Interviewer: What is the target?

Designer: A DUF4878 domain-containing protein from Chitinophagaceae, possibly just one domain of it. The site combines a charged helical face with a loop and nearby helices toward the C-terminus.

Interviewer: The target sequence is: MKKLALLLVASLPLFWACNSNDETSAQQGENDIDAARMFIRSALDGKWKDARRLIVQDPVNVEDLETAERMADRRDALTQRNYREAQITIHDTRKVGDSVSIVTYSNTFKKQKDSVKVVRVGSQWLVDLKYSFPNTNAVQQ

The starting nanobody, numbered sequentially rather than by an antibody scheme, is: QVQLVESGGGLVQAEGSLRLSCLVSGDISDIDSMGWYRQAPGKQREFVARILRKDITDYADSVRGRFTISKDNSKKTLYLQMGSLQPEDTAVYYCRLRKSGEYWGQGTQVTVSS

The two are predicted to dock like this:
């Protein structure tokens, strides 16, 4: 499996926390943080079909994701495992009007802060990769 | 409003090298990506290489390490340096530019003899 350099952090302790207060990591895109966290988790896990559903569906976003997937597929197995085991930390959310948010995050493997843009499309929040991709932290430059 | 003209194709022996050029006419501001695709007879067109925003390059696995994509903005030209060519690289090579729309050149034939 080829690799993508993605800076994603999600908690893997689904089995450790019966009392989760962070509903954003368990739900489909109902708010800006949920959308960001779900996309980041999907990319860290190498679940590119899931990631594809969480982005704005224009051709540039699709092309960016294809490139991201190809880069991720080229990572060695240890690096892929480290990303899968990494936890996501959300540091900040900057709102731009009612329909755009810039979410600053990191993961416990790479630890570098990165940003992702989410936009409201109808009743859903979707990732717009055109803002941050290609991100030097997300791809192993 | 944007036109693409490929050149540099031809016949070359296996293990040889070739450099393709793609001259872009028209406005080159706000380009999302530029790339090369190829189509062999009886096959679907396939991705070869592209340059995205911030000059990130991407290559198909079949050409990575042998081909190099580059651009020269002052000459409005996209290049594909092809090395270690093999007969399976034989195809029509197309330049593609994506900006607010998608633009394709007419293609240039590359034939690699054994």
């Amino acid at each position: 499996m080829k690799k993508l350099a993605l800076l994603l952090v999600a908690s893997l302790p689904l089995f450790w926390a019966c009392n989760s207060n962070d509903e954003t990591s368990a739900q489909q895109g109902e708010n800006d943080i949920d959308a960001a966290r779900m996309f980041i988790r999907s990319a860290l896990d190498g679940k590119w079909k899931d990631a594809r559903r969480l982005i704005v569906q224009d051709p540039v976003n699709v092309e960016d994701l294809e490139t991201a997937e190809r880069m991720a597929d080229r990572r060695d197995a240890l690096t892929q495992r480290n990303y899968r085991e990494a936890q996501i930390t959300i540091h900040d959310t900057r709102k731009v009007g009612d329909s755009v948010s810039i979410v600053t995050y990191s993961n416990t493997f790479k630890k570098q802060k990165d940003s992702v843009k989410v936009v409201r499309v109808g009743s859903q929040w979707l990732v717009d990769l055109k803002y941050s991709f290609p991100n030097t932290n997300a791809v192993q430059q | 409003q944007v036109q693409l003209v490929e050149s540099g194709g031809g016949l070359v022996q296996a293990e040889g090298s070739l450099r393709l050029s793609c001259l872009v006419s028209g406005d080159i501001s706000d380009i999302d990506s530029m790339g090369w695709y190829r189509q062999a007879p009886g096959k679907q067109r396939e991705f070869v290489a592209r340059i995205l925003r911030k000059d990130i390059t991407d290559y198909a696995d079949s050409v990575r390490g042998r081909f190099t994509i580059s651009k020269d903005n002052s000459k409005k030209t996209l290049y594909l340096q092809m090395g270690s060519l093999q007969p399976e690289d034989t195809a029509v090579y197309y330049c593609r530019l994506r900006k607010s729309g998608e633009y394709w050149g007419q293609g240039t034939q590359v034939t690699v003899s054994s």

What kind of evidence do we have?

Designer: All structures and outcomes are computed, by comparing modelled interfaces, and none is measured.

Interviewer: Is the variant with the binder's Arg50 to His, in CDR2, better, worse or the same?

Designer: Better, by prediction, so it becomes the current lead. Arg50 forms salt bridges with the target's Glu63 and Glu66 but sits near its positive Arg70. His50 hydrogen-bonds to the target's Glu63 and Thr67, and probably relieves that repulsion.

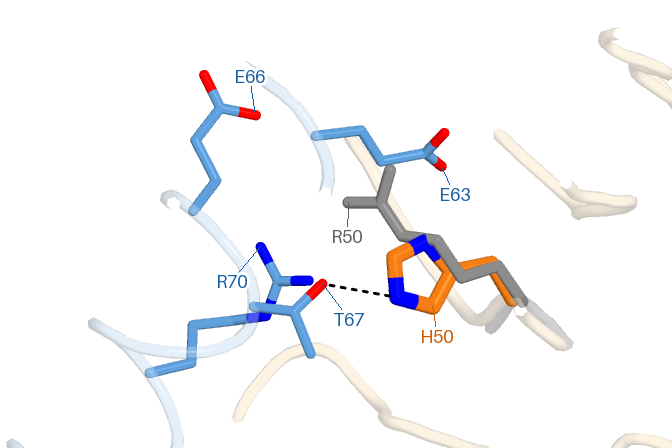
Arg50 to His near the target's Glu63, Glu66, Thr67 and Arg70, with the old side chain gray, the new orange and target residues blue. Dashes in these pictures mark polar contacts in a single prediction; the discussion ignores those that don't recur across predictions.

Interviewer: Can I order Leu52 to Asn with Arg98 to Met without losing binding?

Designer: No, predicted binding drops sharply, and no reliable pose emerges. In CDR2, Leu52 rests against the target's Glu63, Thr67 and Phe133; in CDR3, Arg98 pairs with Glu63. Losing either the hydrophobic packing or the charge could be responsible.

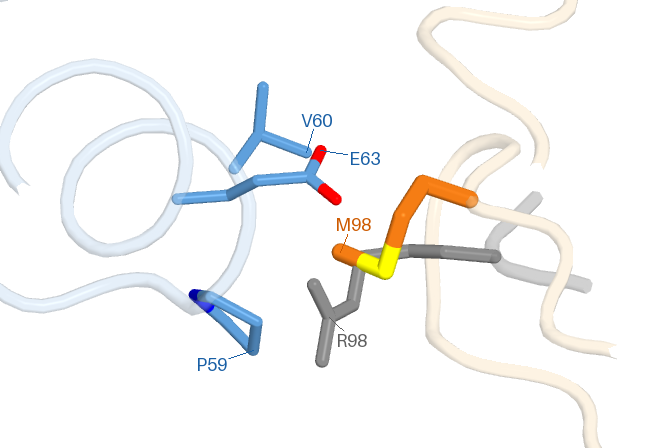
Arg98 to Met near the target's Pro59, Val60 and Glu63.

Interviewer: Can Asp32 to Lys with Ser33 to Ala, in CDR1, out-bind the current lead?

Designer: Yes, in the model it can, and both carry forward. The pose shifts: residue 32 leaves the target's Val60 and hydrogen-bonds to its Lys130 backbone. Ala33 cannot keep serine's hydrogen bond to the target's Glu63, but framework Tyr37 supplies one, while His50 trades its hydrogen bonds for packing on Thr67. Neither substitution can be credited separately.

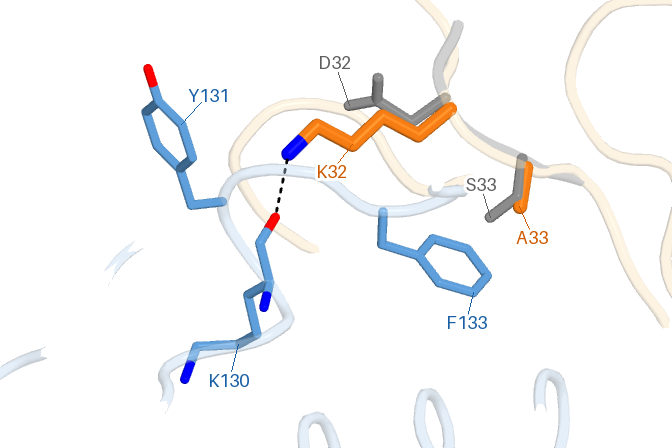
Asp32 to Lys and Ser33 to Ala near the target's Lys130 and Phe133, with the old binder laid onto the new pose.

Interviewer: Does Leu52 to Phe with Asp58 to Val bind more tightly?

Designer: No, the prediction is far weaker, without a dependable pose. Leu52 now nestles against the target's Met71, Phe133 and Pro134, where a ring may be too bulky. Valine also removes Asp58's salt bridge to the target's Arg70.

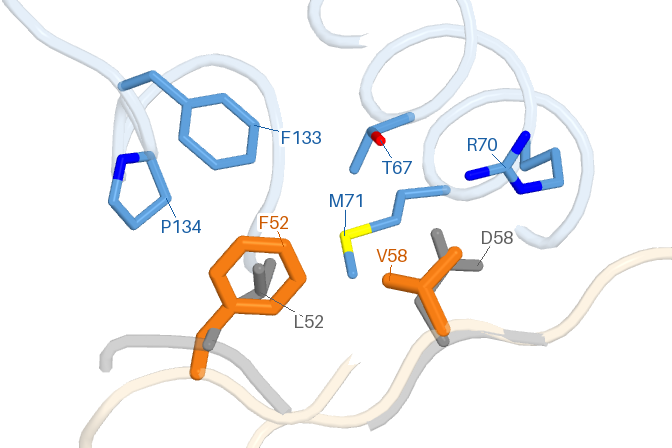
Leu52 to Phe and Asp58 to Val near the target's Arg70, Met71 and Phe133, laid onto the earlier pose.

Interviewer: How do His50 to Arg, Arg53 to Met and Ile56 to Val compare together?

Designer: Worse, as modelled. Arg50 gains salt bridges to the target's Glu63 and Asp64, but Met53 only grazes Pro134, where arginine packs, and Val56 also just brushes it. Lys32 loses its backbone bond and Leu52 its Met71 contact, which may outweigh the new charge pairs.

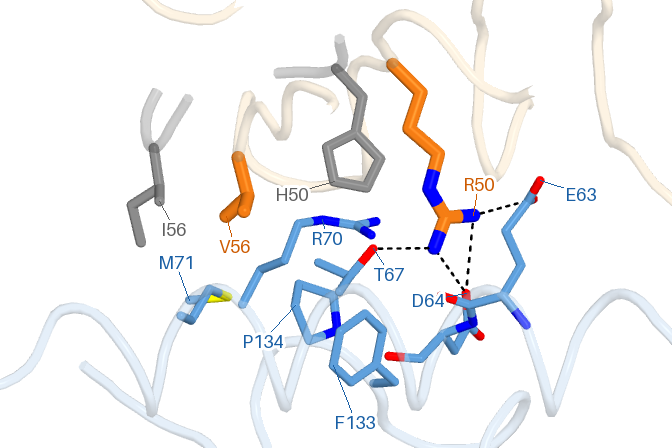
His50 to Arg and Ile56 to Val near the target's Glu63, Asp64 and Pro134.

Interviewer: Is Leu52 to Asn alone safe to order?

Designer: No, expect much weaker binding; the model cannot settle on a pose. This isolates position 52, and suggests a polar amide poorly suits the target's hydrophobic Met71, Phe133 and Pro134.

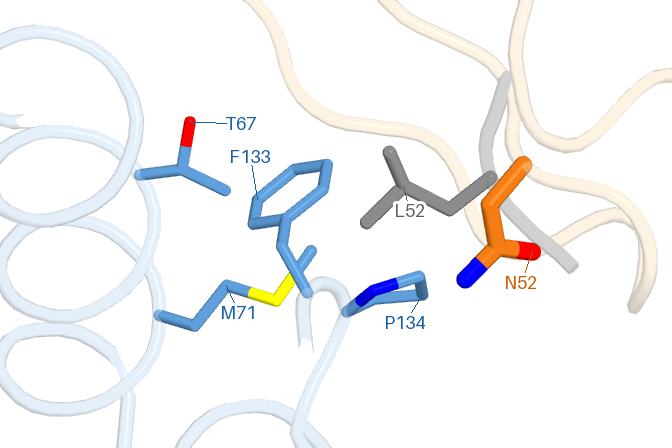
Leu52 to Asn near the target's Met71, Phe133 and Pro134, laid onto the earlier pose.

Interviewer: Can Leu52 to Thr beat the current lead?

Designer: No, it falls far short in prediction, again with no trustworthy pose. Threonine is shorter and partly polar, so it probably cannot cover that patch as leucine does.

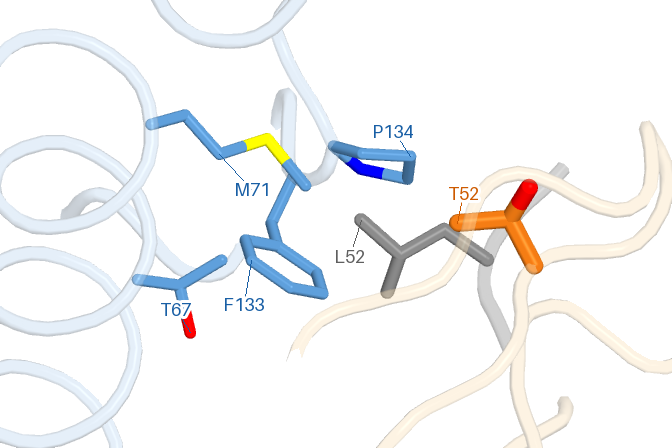
Leu52 to Thr near the target's Met71, Phe133 and Pro134, laid onto the earlier pose.

Interviewer: Do His50 to Trp, Arg53 to Val and Thr57 to Phe tighten binding?

Designer: No, computed binding is far weaker and the placement uncertain. Tryptophan may crowd the target's Thr67, where His50 sits, and valine may lose Arg53's packing on Pro134. Thr57 has no steady contact to lose.

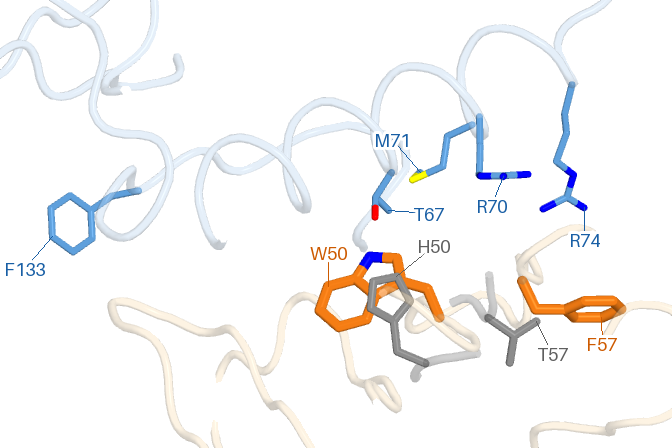
His50 to Trp and Thr57 to Phe near the target's Thr67, Arg70 and Met71.

Interviewer: Is Arg53 to Val with Ile56 to His better or worse?

Designer: Predicted to be far worse, with no convincing pose. Arg53's contact with the target's Pro134 is again at stake, and polar histidine replaces an isoleucine that skims Met71 and Gln140. Either could matter.

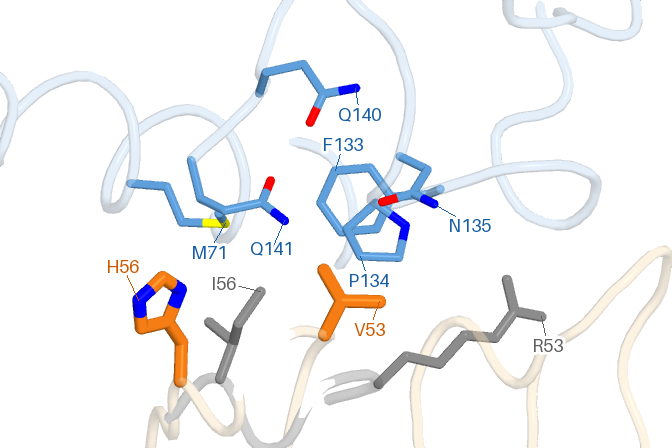
Ile56 to His and Arg53 to Val near the target's Met71, Pro134 and Gln140.

Interviewer: Can I safely order Leu52 to Ile, Lys54 to Arg and Tyr59 to Ile together?

Designer: No, binding likely drops a long way. Arg54 gains packing on the target's Thr136, and Ile59 a backbone hydrogen bond with Arg74. But Ile52 only brushes Thr67 and Met71, abandoning Phe133 and Pro134, and Arg98 also loses Phe133. Leucine's shape may matter as much as its hydrophobicity.

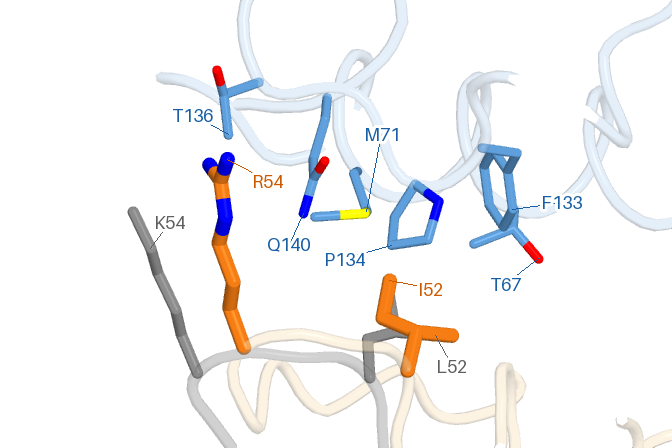
Leu52 to Ile and Lys54 to Arg near the target's Met71, Phe133 and Thr136.

Interviewer: Can Ile31 to Val, Arg53 to Ser and Tyr59 to Glu together out-bind the current lead?

Designer: Yes, by prediction, and this variant becomes the current lead. Ser53 exchanges packing on the target's Pro134 for a hydrogen bond to Asn135, while Lys32 picks up Pro134. Glu59 makes a backbone hydrogen bond with the target's Arg74, and Asp58 gains a salt bridge there, so acidity plausibly suits this basic patch. Residue 31 has no steady contact either way. The gain belongs to the set.

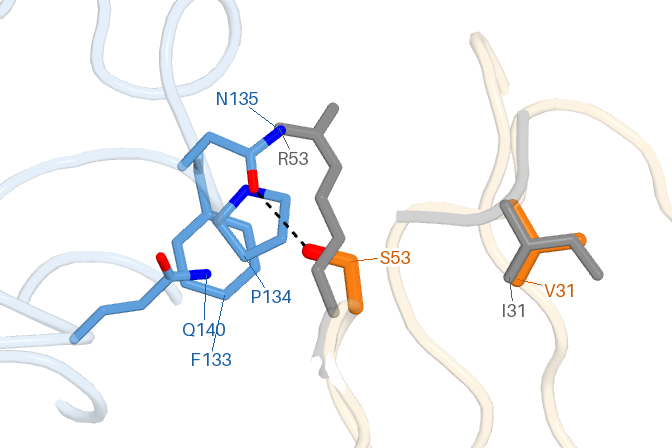
Arg53 to Ser and Ile31 to Val, with the target's Phe133, Pro134 and Asn135.

Interviewer: Does the variant with Lys32 to Tyr, Leu52 to Phe and Asp58 to Tyr bind more tightly?

Designer: No, far less tightly in the model, which finds no reliable pose. Rings replace residues that hold the target's Lys130 backbone, its Phe133 and Pro134, and its Arg70 and Arg74. Crowding and lost charge are both plausible causes.

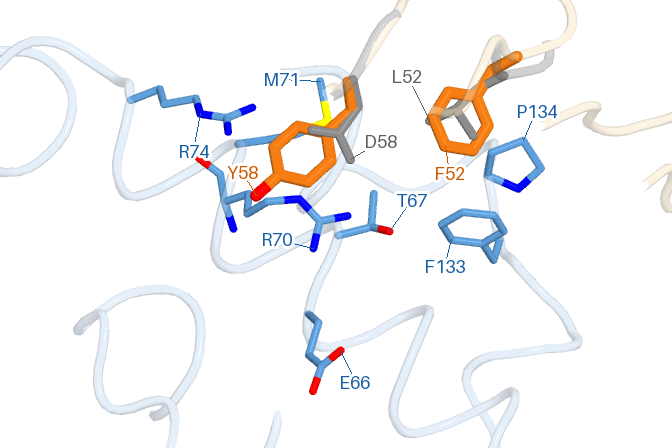
Asp58 to Tyr and Leu52 to Phe near the target's Arg70, Arg74 and Phe133, laid onto the earlier pose.

Interviewer: Where does Leu52 to Ile with Ser53 to Glu and Asp58 to Glu stand?

Designer: Far worse, as computed, in a different pose. Glu58 keeps the salt bridges, but Ile52 moves to the target's Thr67 and Met71, and Glu53 lies against Met71 instead of bonding to Asn135. Letting go of the loop probably costs the most.

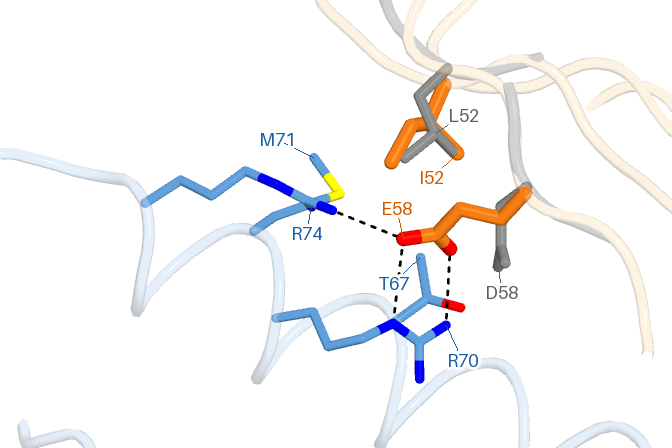
Leu52 to Ile and Asp58 to Glu near the target's Thr67, Arg70, Met71 and Arg74, with the old binder laid onto the new pose.

Interviewer: Could I order His50 to Glu with Glu102 to Met without worry?

Designer: No, predicted binding falls steeply, and the pose is unresolved. Methionine removes a like charge near the target's Glu63, which ought to help. Glutamate, though, replaces histidine's packing on Thr67 with a charge near the helix's acidic residues, a possible cause.

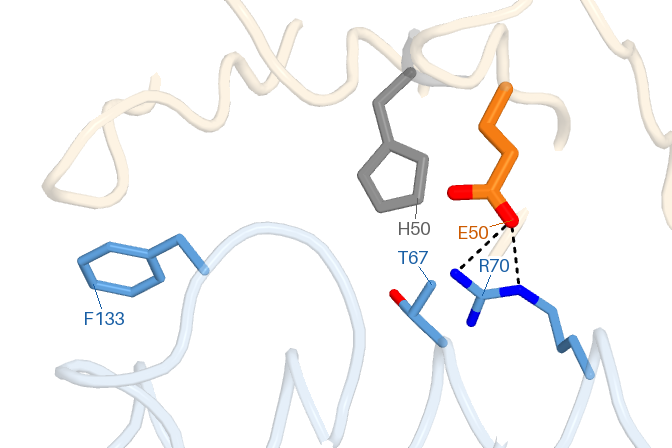
His50 to Glu near the target's Thr67, Arg70 and Phe133.

Interviewer: Can Arg98 to Phe outdo the current lead?

Designer: No, it is predicted to fall far short, with no credible pose. Arg98 forms a salt bridge with the target's Asp64 and lies against Phe133. A ring might pack, but cannot supply the charge.

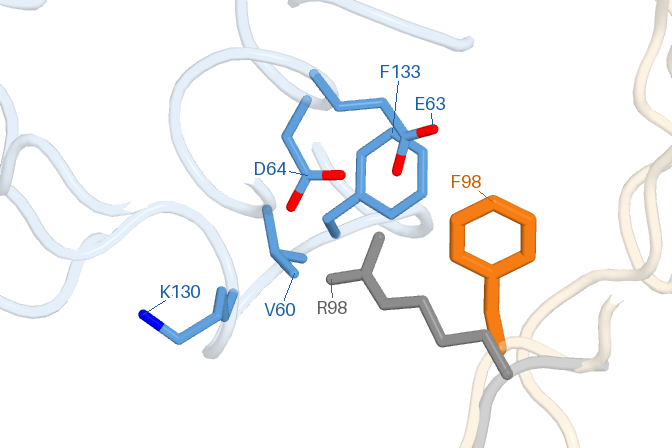
Arg98 to Phe near the target's Asp64 and Phe133, laid onto the earlier pose.

Interviewer: Does Lys32 to Tyr with Ser53 to Arg bind more tightly?

Designer: No, less tightly by prediction. The pose shifts, and Arg53 reaches the target's Asp64, Phe133 backbone and Pro134, while Tyr32 packs on Val60 and Lys130. Hydrogen bonds to the target's Lys130 and Asn135 go, as does Tyr37's to Glu63, and the new contacts apparently do not compensate.

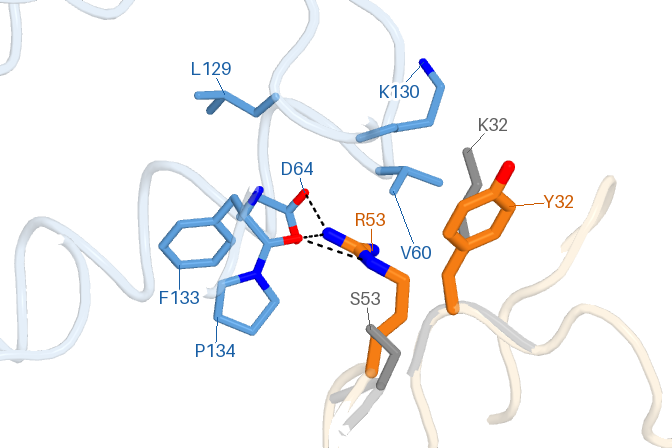
Ser53 to Arg and Lys32 to Tyr near the target's Val60, Asp64 and Lys130, with the old binder laid onto the new pose.

Interviewer: Is the variant with His50 to Ile, Asp58 to Tyr and Arg96 to His better, worse or the same?

Designer: Far worse in the model, with no dependable placement. It alters the packing on the target's Thr67 and removes the charges pairing Asp58 with Arg70 and Arg74, and Arg96 with Glu63. Those losses could each contribute.

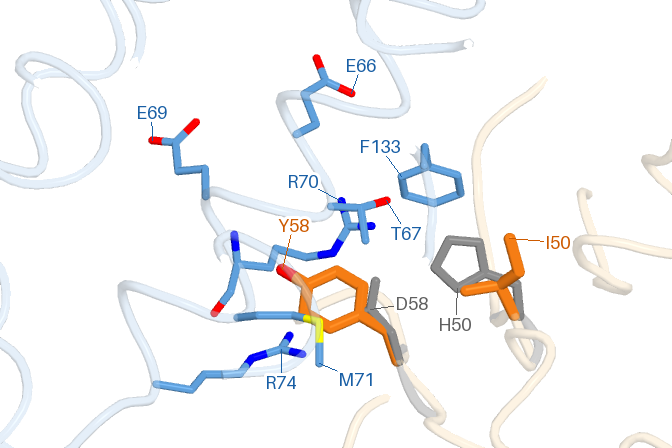
Asp58 to Tyr and His50 to Ile near the target's Thr67, Arg70 and Arg74, laid onto the earlier pose.

Interviewer: Which design is best overall?

Designer: The one carrying Val31, Lys32, Ala33, His50, Ser53 and Glu59. It is predicted to bind far better than the start, with a confidently modelled interface: QVQLVESGGGLVQAEGSLRLSCLVSGDISDVKAMGWYRQAPGKQREFVAHILSKDITDEADSVRGRFTISKDNSKKTLYLQMGSLQPEDTAVYYCRLRKSGEYWGQGTQVTVSS

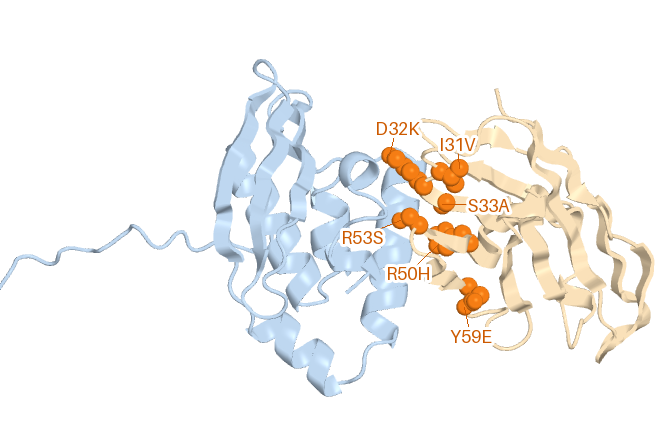
The final complex, target pale blue and binder pale orange, with side chains that differ from the start as orange spheres.

Interviewer: So what does this target want from a binder?

Designer: The predictions favor leucine at 52 against the target's Phe133 and Pro134, arginine at 98 by its Asp64, and histidine at 50 on its Thr67. Single substitutions support those choices.

With less certainty, they favor Arg96 and Tyr37 facing the target's Glu63, acidic residues at 58, 59 and 61 around its Arg70 and Arg74, and Lys32 and Ser53 hydrogen-bonding to its Lys130 backbone and Asn135.

They argue against polar or reshaped side chains at 52, uncharged replacements at 58 or 98, and new salt bridges that come at the expense of the grip on the target's loop.